# Shaping a minibinder against UreD

The target is the urease accessory protein UreD from Fibrobacter, possibly a single domain of it: MQSTLRIKTCLRNGMTEIEDAFYTSPYKVMHPFHNGKHSDIMMMAASAGLLGGDHFSLQLDFKEGCDVTFLSQSYEKVFNTDGKIASKDIDINVGADARVNYMPYPAIPFAGSNYQSNVRVQIHPSATFYYTDIFTCGRTGMGEFFAMEKFQSKSRFYVGEHLAFADHTLIDPKKFDYTKIGFWGNYTHNGMMFVYSPEKEKLIQLKEKVREMGKSFDGVIGTSFAEKGLTIRALAMRGETIWDFFQNIQG

The starting binder is a 91-residue miniprotein: MKAKLRENLYLDVRLFPDEKDPNYILLEITASDEETDSDDPPGLVEITQLVKKSKLKKIDELIDELVEKAKKAKNLGEIMKIFDEFFEKIQ

A model of the two together, with the target as the first chain:
Amino acid sequence: MQSTLRIKTCLRNGMTEIEDAFYTSPYKVMHPFHNGKHSDIMMMAASAGLLGGDHFSLQLDFKEGCDVTFLSQSYEKVFNTDGKIASKDIDINVGADARVNYMPYPAIPFAGSNYQSNVRVQIHPSATFYYTDIFTCGRTGMGEFFAMEKFQSKSRFYVGEHLAFADHTLIDPKKFDYTKIGFWGNYTHNGMMFVYSPEKEKLIQLKEKVREMGKSFDGVIGTSFAEKGLTIRALAMRGETIWDFFQNIQG
Amino acid sequence: MKAKLRENLYLDVRLFPDEKDPNYILLEITASDEETDSDDPPGLVEITQLVKKSKLKKIDELIDELVEKAKKAKNLGEIMKIFDEFFEKIQ
């Protein structure tokens, strides 16, 4: 199935509104929930998950001055793809002086799934952007660990004309035992957050906050400065552990 | 700048010039389960960051330190912390 979600926002009368939206089945977009200048925009999918041959395209344009948290409704399941590929392409533009949090629920690659995710983010240098990505090694509650056929996640973050950060994860259980020492060990959930702000002091404060909160985190938290941002990585035994942590540090 | 950390675990550190600003370098760290030059090797975890050239004066020493610490790492959490320390020292 080919599926598209396109959203363009604007700042109108001091609030973030949806200026234009186009979506095909199974996508649906709720009316924004406003809280002052800030708006929550939730993407919904009226399907159980991704199947082999599915291609999903998300195009998000958060125009100048918009203040938004973009959410998904539930965990994204990737079913057995039967020798095919399920794929998602995400293109995000963050306009001048915009403040955006991208906070989807985690992805769950089922046994036999072959999944590819490609994310490209273009960030104006005056904007603030929080990006999160969480995925599991499988249906851990059913005793399913690294039974996917293949999982590939690529993301690239540009600030102005420069590549500020890129992440590329490829999991191929036929070629590597990810439970061995030196990789995932006993952890089952992986989380990543990338943060850009034009104000370096804000990133310093965020890194300190993450270090303090990380002392009580049930898992592993790591952070590092980049020339144009801050990266935060997490490993845990449960997805809500990572998701709740990221919720508490988003802008 | 490739290194074998252990059986089925390789580290690669690559530097690329930024075509738009000659004062910057794209610094790429790749961890994979095979030694390969392909753009899509199995088991790849890859991080790319933009770094000012002026901050690369000790890069060879930092890469050597990165490799030696990574050889002793017992799990991915330790490797992540070693990567974090490496980037912090560059800044």
């Amino acid at each position: 199935m080919q599926s598209t979600l396109r959203i363009k926002t604007c700042l109108r009368n001091g609030m973030t509104e949806i200026e234009d939206a186009f979506y095909t089945s199974p996508y649906k977009v709720m009316h924004p929930f406003h809280n002052g200048k800030h708006s929550d925009i939730m993407m919904m999918a009226a399907s159980a998950g991704l199947l082999g041959g599915d291609h999903f395209s998300l195009q998000l344009d958060f125009k100048e001055g918009c203040d938004v948290t973009f959410l998904s409704q539930s965990y994204e399941k990737v079913f057995n793809t039967d020798g095919k590929i399920a794929s998602k392409d995400i293109d995000i533009n963050v306009g001048a002086d915009a403040r955006v949090n991208y906070m989807p629920y985690p992805a769950i690659p089922f046994a036999g799934s072959n999944y590819q995710s490609n994310v490209r983010v273009q960030i104006h240098p005056s904007a603030t952007f929080y990006y999160t990505d969480i995925f599991t090694c499988g249906r851990t509650g059913m005793g399913e660990f690294f039974a996917m056929e293949k999982f590939q996640s690529k993301s690239r973050f540009y600030v102005g004309e420069h590549l500020a950060f890129a992440d590329h994860t490829l999991i191929d259980p036929k070629k590597f035992d990810y439970t061995k020492i030196g990789f995932w060990g006993n952890y089952t959930h992986n989380g990543m957050m990338f943060v850009y702000s034009p104000e370096k002091e804000k990133l310093i404060q965020l890194k300190e906050k993450v270090r303090e909160m990380g002392k009580s985190f049930d898992g592993v938290i790591g952070t590092s400065f980049a020339e144009k941002g801050l990266t935060i990585r997490a490993l845990a035994m449960r997805g809500e552990t990572i998701w709740d942590f990221f919720q508490n540090i988003q802008g | 700048m490739k290194a074998k950390l252990r059986e089925n675990l390789y580290l690669d550190v690559r530097l690329f010039p930024d075509e738009k600003d000659p004062n910057y370098i794209l610094l790429e760290i790749t961890a994979s389960d095979e030694e390969t030059d392909s753009d899509d090797p199995p088991g790849l975890v890859e991080i790319t960051q933009l770094v000012k050239k002026s901050k690369l004066k000790k890069i060879d020493e930092l890469i050597d330190e990165l490799v030696e610490k990574a050889k002793k790492a017992k799990n991915l959490g330790e490797i992540m912390k070693i990567f974090d320390e490496f980037f912090e020292k560059i800044q």

At the site, the binder's fourth strand lies along a target strand, its backbone hydrogen-bonded to the target's Ala166, His168 and Leu170. The binder's second helix crosses the neighboring sheet, from the target loop at Phe183, past Arg233, to Ser224 and Phe225.

Every structure and every effect on binding described here comes from computational prediction and scoring, not from measurement. Each trial makes one or two swaps in the baseline, the best design so far.

## The pairing strand and nearby loops

What happens when the binder takes Ile47 to Arg together with Lys74 to Asn? Ile47, in the pairing strand, rests against the target's Phe165 and Arg233, while Lys74, in a loop, shares a backbone hydrogen bond with the target's Gly182.

Result: Predicted affinity decreases, and the binder can no longer be placed reliably. A long, positive side chain beside Arg233 is a plausible cause, but this trial cannot separate the two swaps.

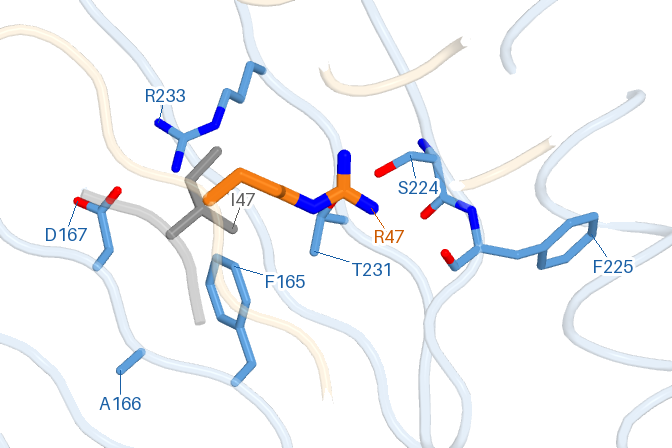
Ile47 to Arg is laid onto the baseline's pose, with the old side chain gray, the new one orange, and target residues including Phe165, Asp167 and Arg233 blue. Throughout, dashed lines are the polar contacts of just the one model drawn; the discussion ignores those that don't recur across predictions.

How does the opposite charge fare, with Ile47 to Asp accompanied by Asp39 to Ser? Ile47 again starts against Phe165 and Arg233, and the binder's loop residue Asp39 only grazes the target's His168.

Result: The variant is inferior by the score, and its position on the target is uncertain. Aspartate could in principle pair with Arg233, but it suits strands poorly and is costly to bury. The swap at 39 may also contribute.

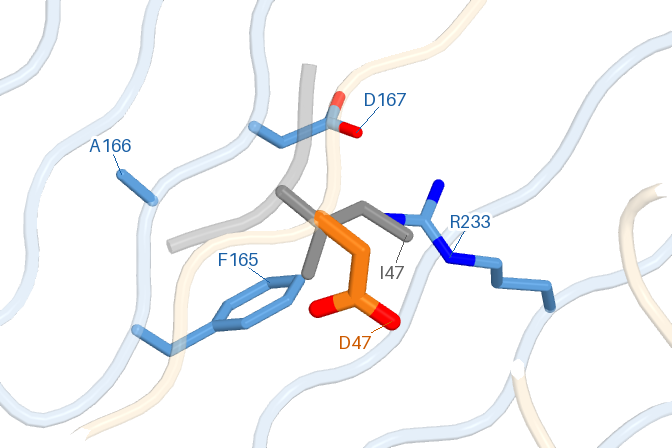
Ile47 to Asp is shown with the target's Phe165, Ala166, Asp167 and Arg233.

Farther along the strand, the binder's Lys52 lies against the target's Glu227 and forms a salt bridge with it. What does Lys52 to Pro do?

Result: Predicted affinity falls, and no dependable bound arrangement emerges. Proline removes the charge, but it also lacks an amide hydrogen and restricts the backbone, which may distort the strand.

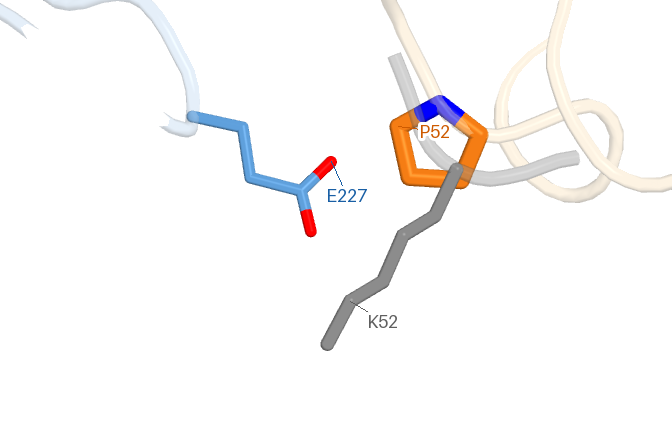
Lys52 to Pro appears beside the target's Glu227.

What about Ile47 to Tyr, which puts an aromatic ring where isoleucine meets the target's Phe165 and Arg233?

Result: This swap is inferior by the score and leaves the binding geometry unresolved, so the starting design remains the baseline. The ring is probably too bulky for the space.

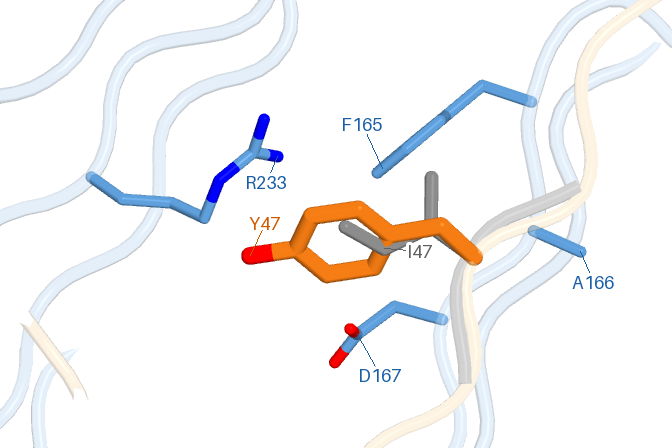
Ile47 to Tyr is drawn among the target's Phe165, Ala166, Asp167 and Arg233.

## The supporting strand and the helix face

The binder's Ile29, in its third strand, has no lasting contact with the target. What follows from Ile29 to Leu?

Result: Predicted affinity increases greatly, and the swap enters the baseline. Leu29 makes no lasting contact either, but the interface shifts elsewhere. The binder's Leu50 gains a backbone hydrogen bond with the target's Ala164, its Leu44 meets Phe176, and its Glu34 forms a salt bridge with Lys175. Meanwhile, its Asp84 lets go of Gly222 and Thr223. Repacking within the binder may seat the pairing strand better.

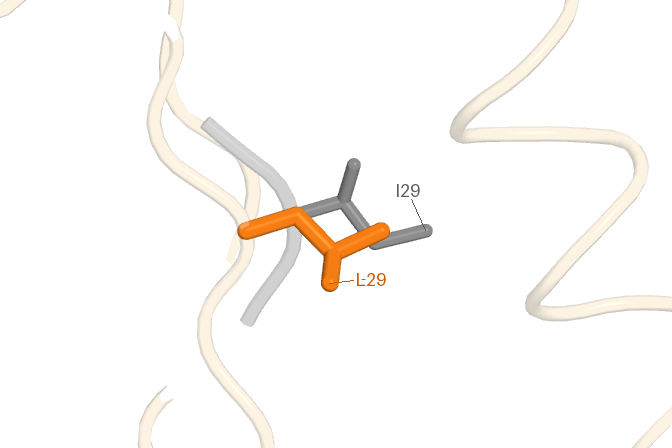
Ile29 to Leu is shown with no target residue near enough to draw.

On the second helix, the binder's Met80 leans on the target's Arg233. How does the more polar side chain of Met80 to Gln compare?

Result: It is superior by the score and is carried forward with Leu29. Gln80 stays against Arg233 and adds a hydrogen bond to the target's Thr169, suggesting that an amide suits this polar patch. Elsewhere, the binder's Arg6 reaches Ile181 and its Gln91 bonds to the backbone of Phe225, while the Glu34 salt bridge and Asp84's contacts with Ser224 disappear.

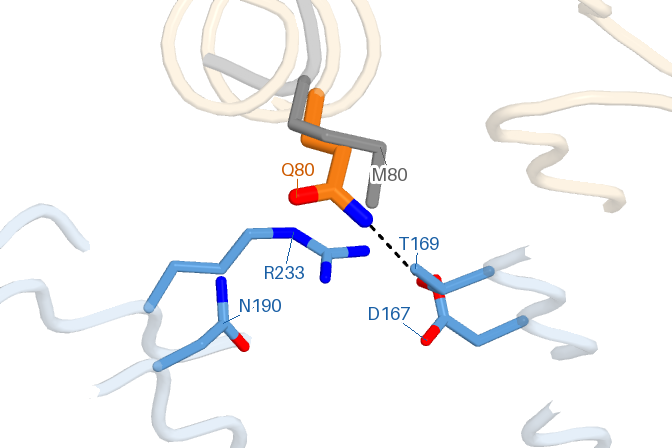
Met80 to Gln is shown with the target's Asp167, Thr169, Asn190 and Arg233.

## Along the paired strands toward His162

What comes of enlarging one strand residue and making another nonpolar, with Val45 to Phe and Gln49 to Leu? The binder's Val45 just brushes the target's His168, and its Gln49 sits against Phe165 and Ala226.

Result: Predicted affinity decreases sharply. Phe45 only skims His168 and Thr169, and Leu49 keeps the neighbors glutamine had. Among several gains and losses elsewhere, the bond from the binder's Gln80 to Thr169 breaks. The added hydrophobic surface seems to find little to cover, though neither swap can be blamed alone.

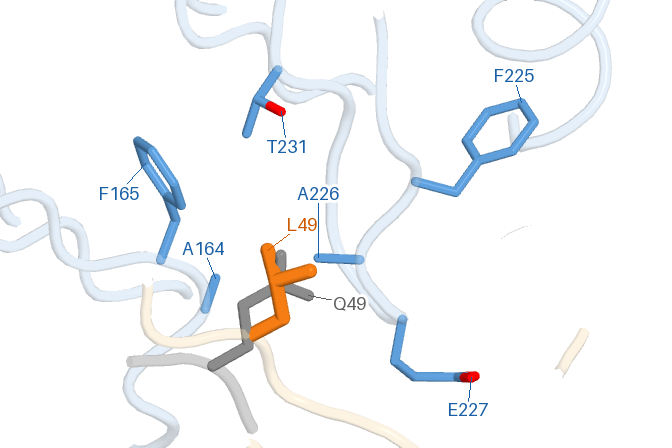
Gln49 to Leu is drawn with nearby target residues, including Phe165, Phe225, Ala226 and Glu227.

In the current baseline, the binder's Ile47 rests on the target's Phe165. Where does Ile47 to Thr leave the design?

Result: It is about level by the score, and isoleucine stays. Thr47 keeps the Phe165 contact and hydrogen-bonds to the target's Asp167 and Arg233. Like isoleucine, threonine is compact, uncharged and branched at the beta carbon, which may explain why it fits where arginine, aspartate and tyrosine apparently do not.

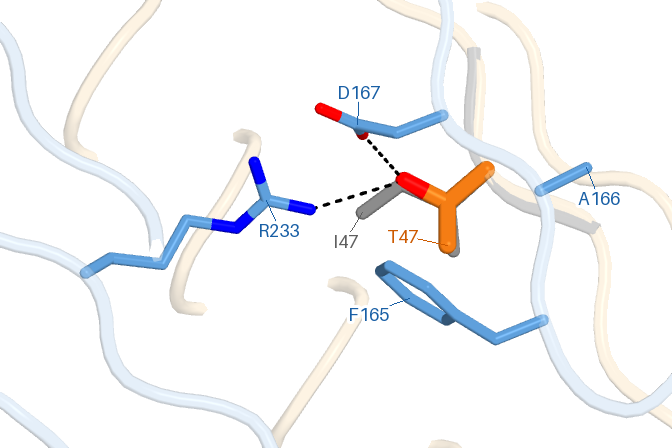
Ile47 to Thr appears with the target's Phe165, Ala166, Asp167 and Arg233.

What is the effect of Lys52 to Leu, which removes the binder's charge from the salt bridge with the target's Glu227?

Result: Predicted affinity is essentially unchanged, and the baseline keeps lysine. Leu52 hardly reaches Glu227, so the salt bridge appears dispensable. That points to the backbone as the likelier source of proline's penalty.

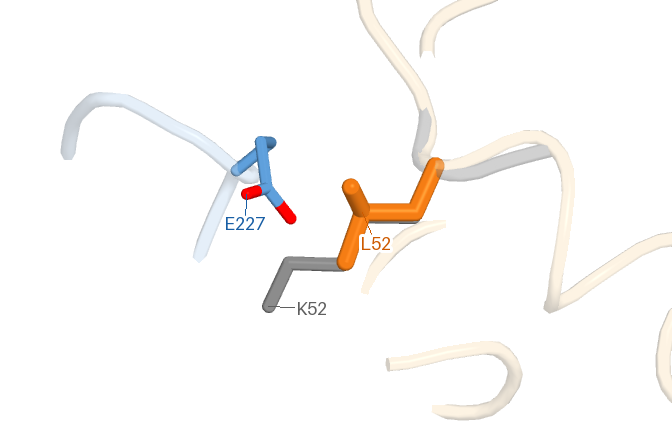
Lys52 to Leu is shown next to the target's Glu227.

The binder's loop residue Asp21 now makes only glancing contact with the target's His162. What does neutralizing it, Asp21 to Asn, bring?

Result: The variant is inferior by the score, even though Asn21 settles more fully against His162. The contacts do not explain the loss.

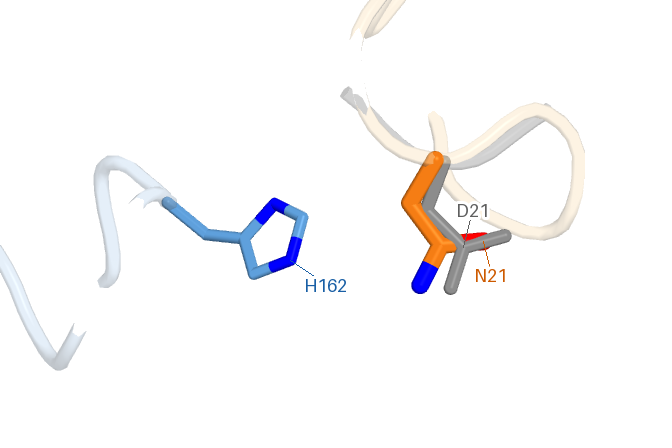
Asp21 to Asn is drawn beside the target's His162.

The binder's Leu50 touches the target's His162 and Lys228, and its backbone pairs with Ala164. How does Leu50 to Gln perform?

Result: Predicted affinity holds roughly steady, and leucine is retained. Gln50 lies against the target's His162 and Leu163, with hydrogen bonds to both. Surrounding contacts are traded: the binder's Asp18 loses its bond to His162, for example, while its Glu34 regains Lys175. The gains and losses probably cancel.

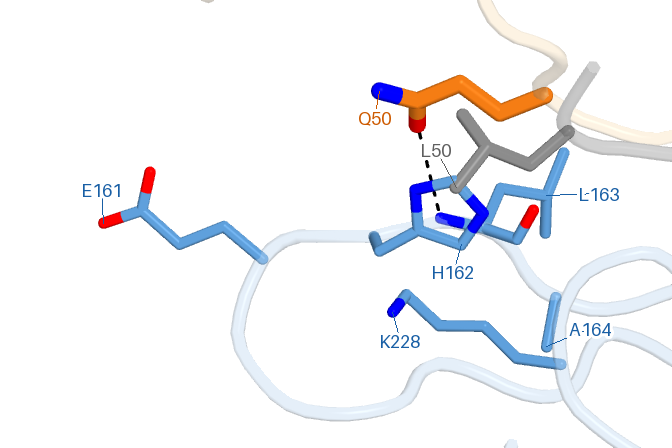
Leu50 to Gln is shown with the target's Glu161, His162, Leu163, Ala164 and Lys228.

In mid-strand, the binder's Thr48 pairs with the target's Ala166 through the backbone. What happens with Thr48 to Tyr?

Result: By the score, this variant is far inferior. Tyr48 keeps the backbone bond and also presses against Ala166, so the contacts offer no clear reason. Losing a beta-branched residue may make the strand less stable.

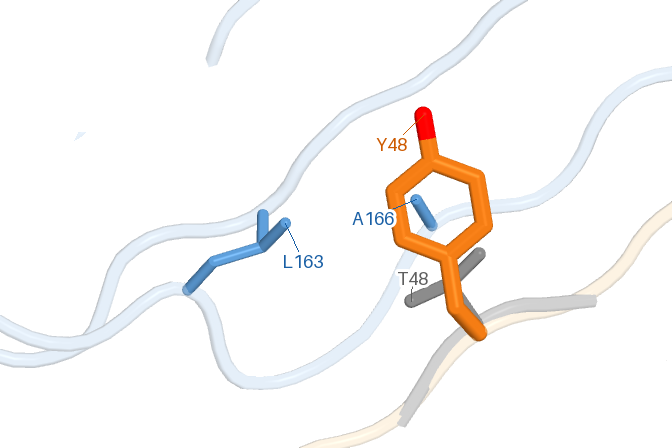
Thr48 to Tyr appears with the target's Leu163 and Ala166.

## The helix and the flanking loops

On the helix, the binder's Asp84 lies against the target's Arg233 in a salt bridge. What does one extra methylene do, in Asp84 to Glu?

Result: There is a large decrease in predicted affinity. Glu84 keeps the salt bridge and adds a backbone hydrogen bond to the target's Ser224, while the binder's Arg6 leaves Ile181 and its Lys52 loses the bridge to Glu227. Both of those contacts also go with Lys52 to Leu at no evident cost, so a likelier cause is that the longer side chain seats the helix less well.

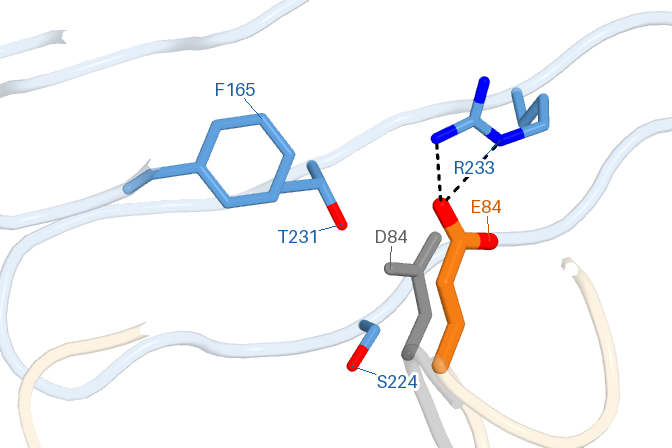
Asp84 to Glu is drawn with the target's Phe165, Ser224, Thr231 and Arg233.

How does the binder respond to Gly43 to Pro combined with Lys81 to Phe? Gly43, in the loop before the pairing strand, lightly touches the target's His168 and Leu170. Lys81, on the helix, has no persistent target contact.

Result: Predicted affinity increases, and both swaps join the baseline. Pro43 rests on His168, and Phe81 covers the target's Val220, Ile221, Gly222, Arg233 and Leu235. The ring plausibly fills a largely nonpolar patch where Gly222 leaves room, while proline may stiffen the loop. Their separate contributions are unknown.

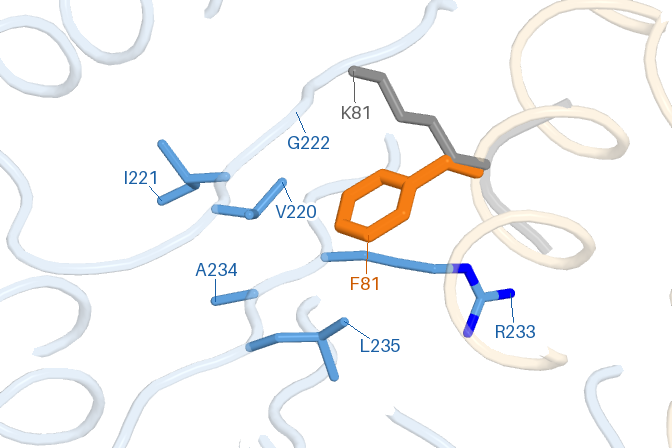
Lys81 to Phe is shown with the target's Val220, Ile221, Gly222, Arg233, Ala234 and Leu235.

The binder's Glu7, in a loop, is only just within reach of the target's Lys180. What does reversing its charge, Glu7 to Arg, produce?

Result: The two designs are comparable by the score, and the baseline stands. Arg7 finds no regular partner. The binder's Leu9 picks up Ile181, while its Leu44 and Leu76 lose Phe176. Position 7 is probably too peripheral for its charge to matter much.

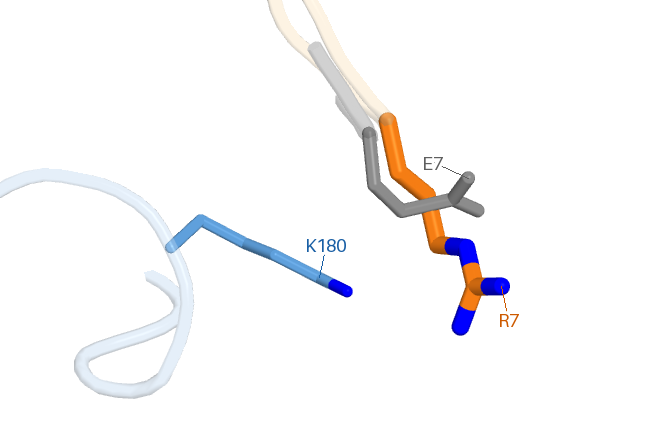
Glu7 to Arg appears with the target's Lys180.

## The whole interface

The best design carries Ile29 to Leu, Gly43 to Pro, Met80 to Gln and Lys81 to Phe. It is far superior to the start by the score, and its interface is predicted with confidence.

Its sequence is: MKAKLRENLYLDVRLFPDEKDPNYILLELTASDEETDSDDPPPLVEITQLVKKSKLKKIDELIDELVEKAKKAKNLGEIQFIFDEFFEKIQ

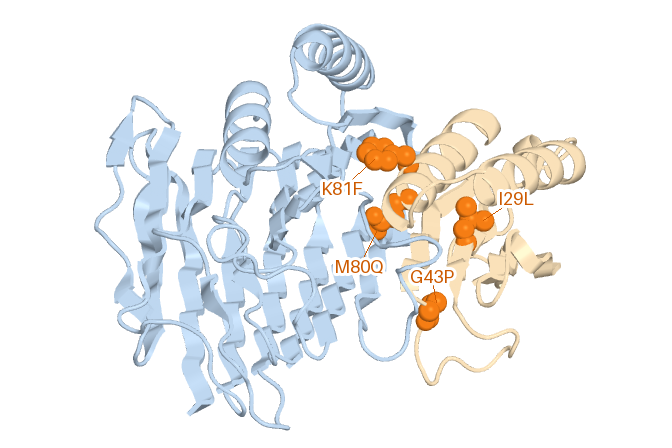
The whole complex is shown with the target pale blue, the binder pale orange, and side chains that differ from the start as orange spheres.

The predictions favor a binder whose strand pairs through positions 44, 46, 48 and 50 with the target's Leu170, His168, Ala166 and Ala164, supported indirectly by leucine at 29. Along that strand they prefer a compact, uncharged isoleucine or threonine at 47, facing the target's Phe165, and threonine over tyrosine at 48. On the binder's helix, they favor glutamine at 80 for the target's Thr169 and the short acid aspartate at 84 for Arg233. Phenylalanine at 81, over the target's Val220 and Leu235, is favored in combination with proline at 43.

Binder positions 7, 50 and 52 tolerate some change, but the predictions argue against proline at 52, asparagine at 21, phenylalanine at 45 paired with leucine at 49, and bulk or, less certainly, charge at 47.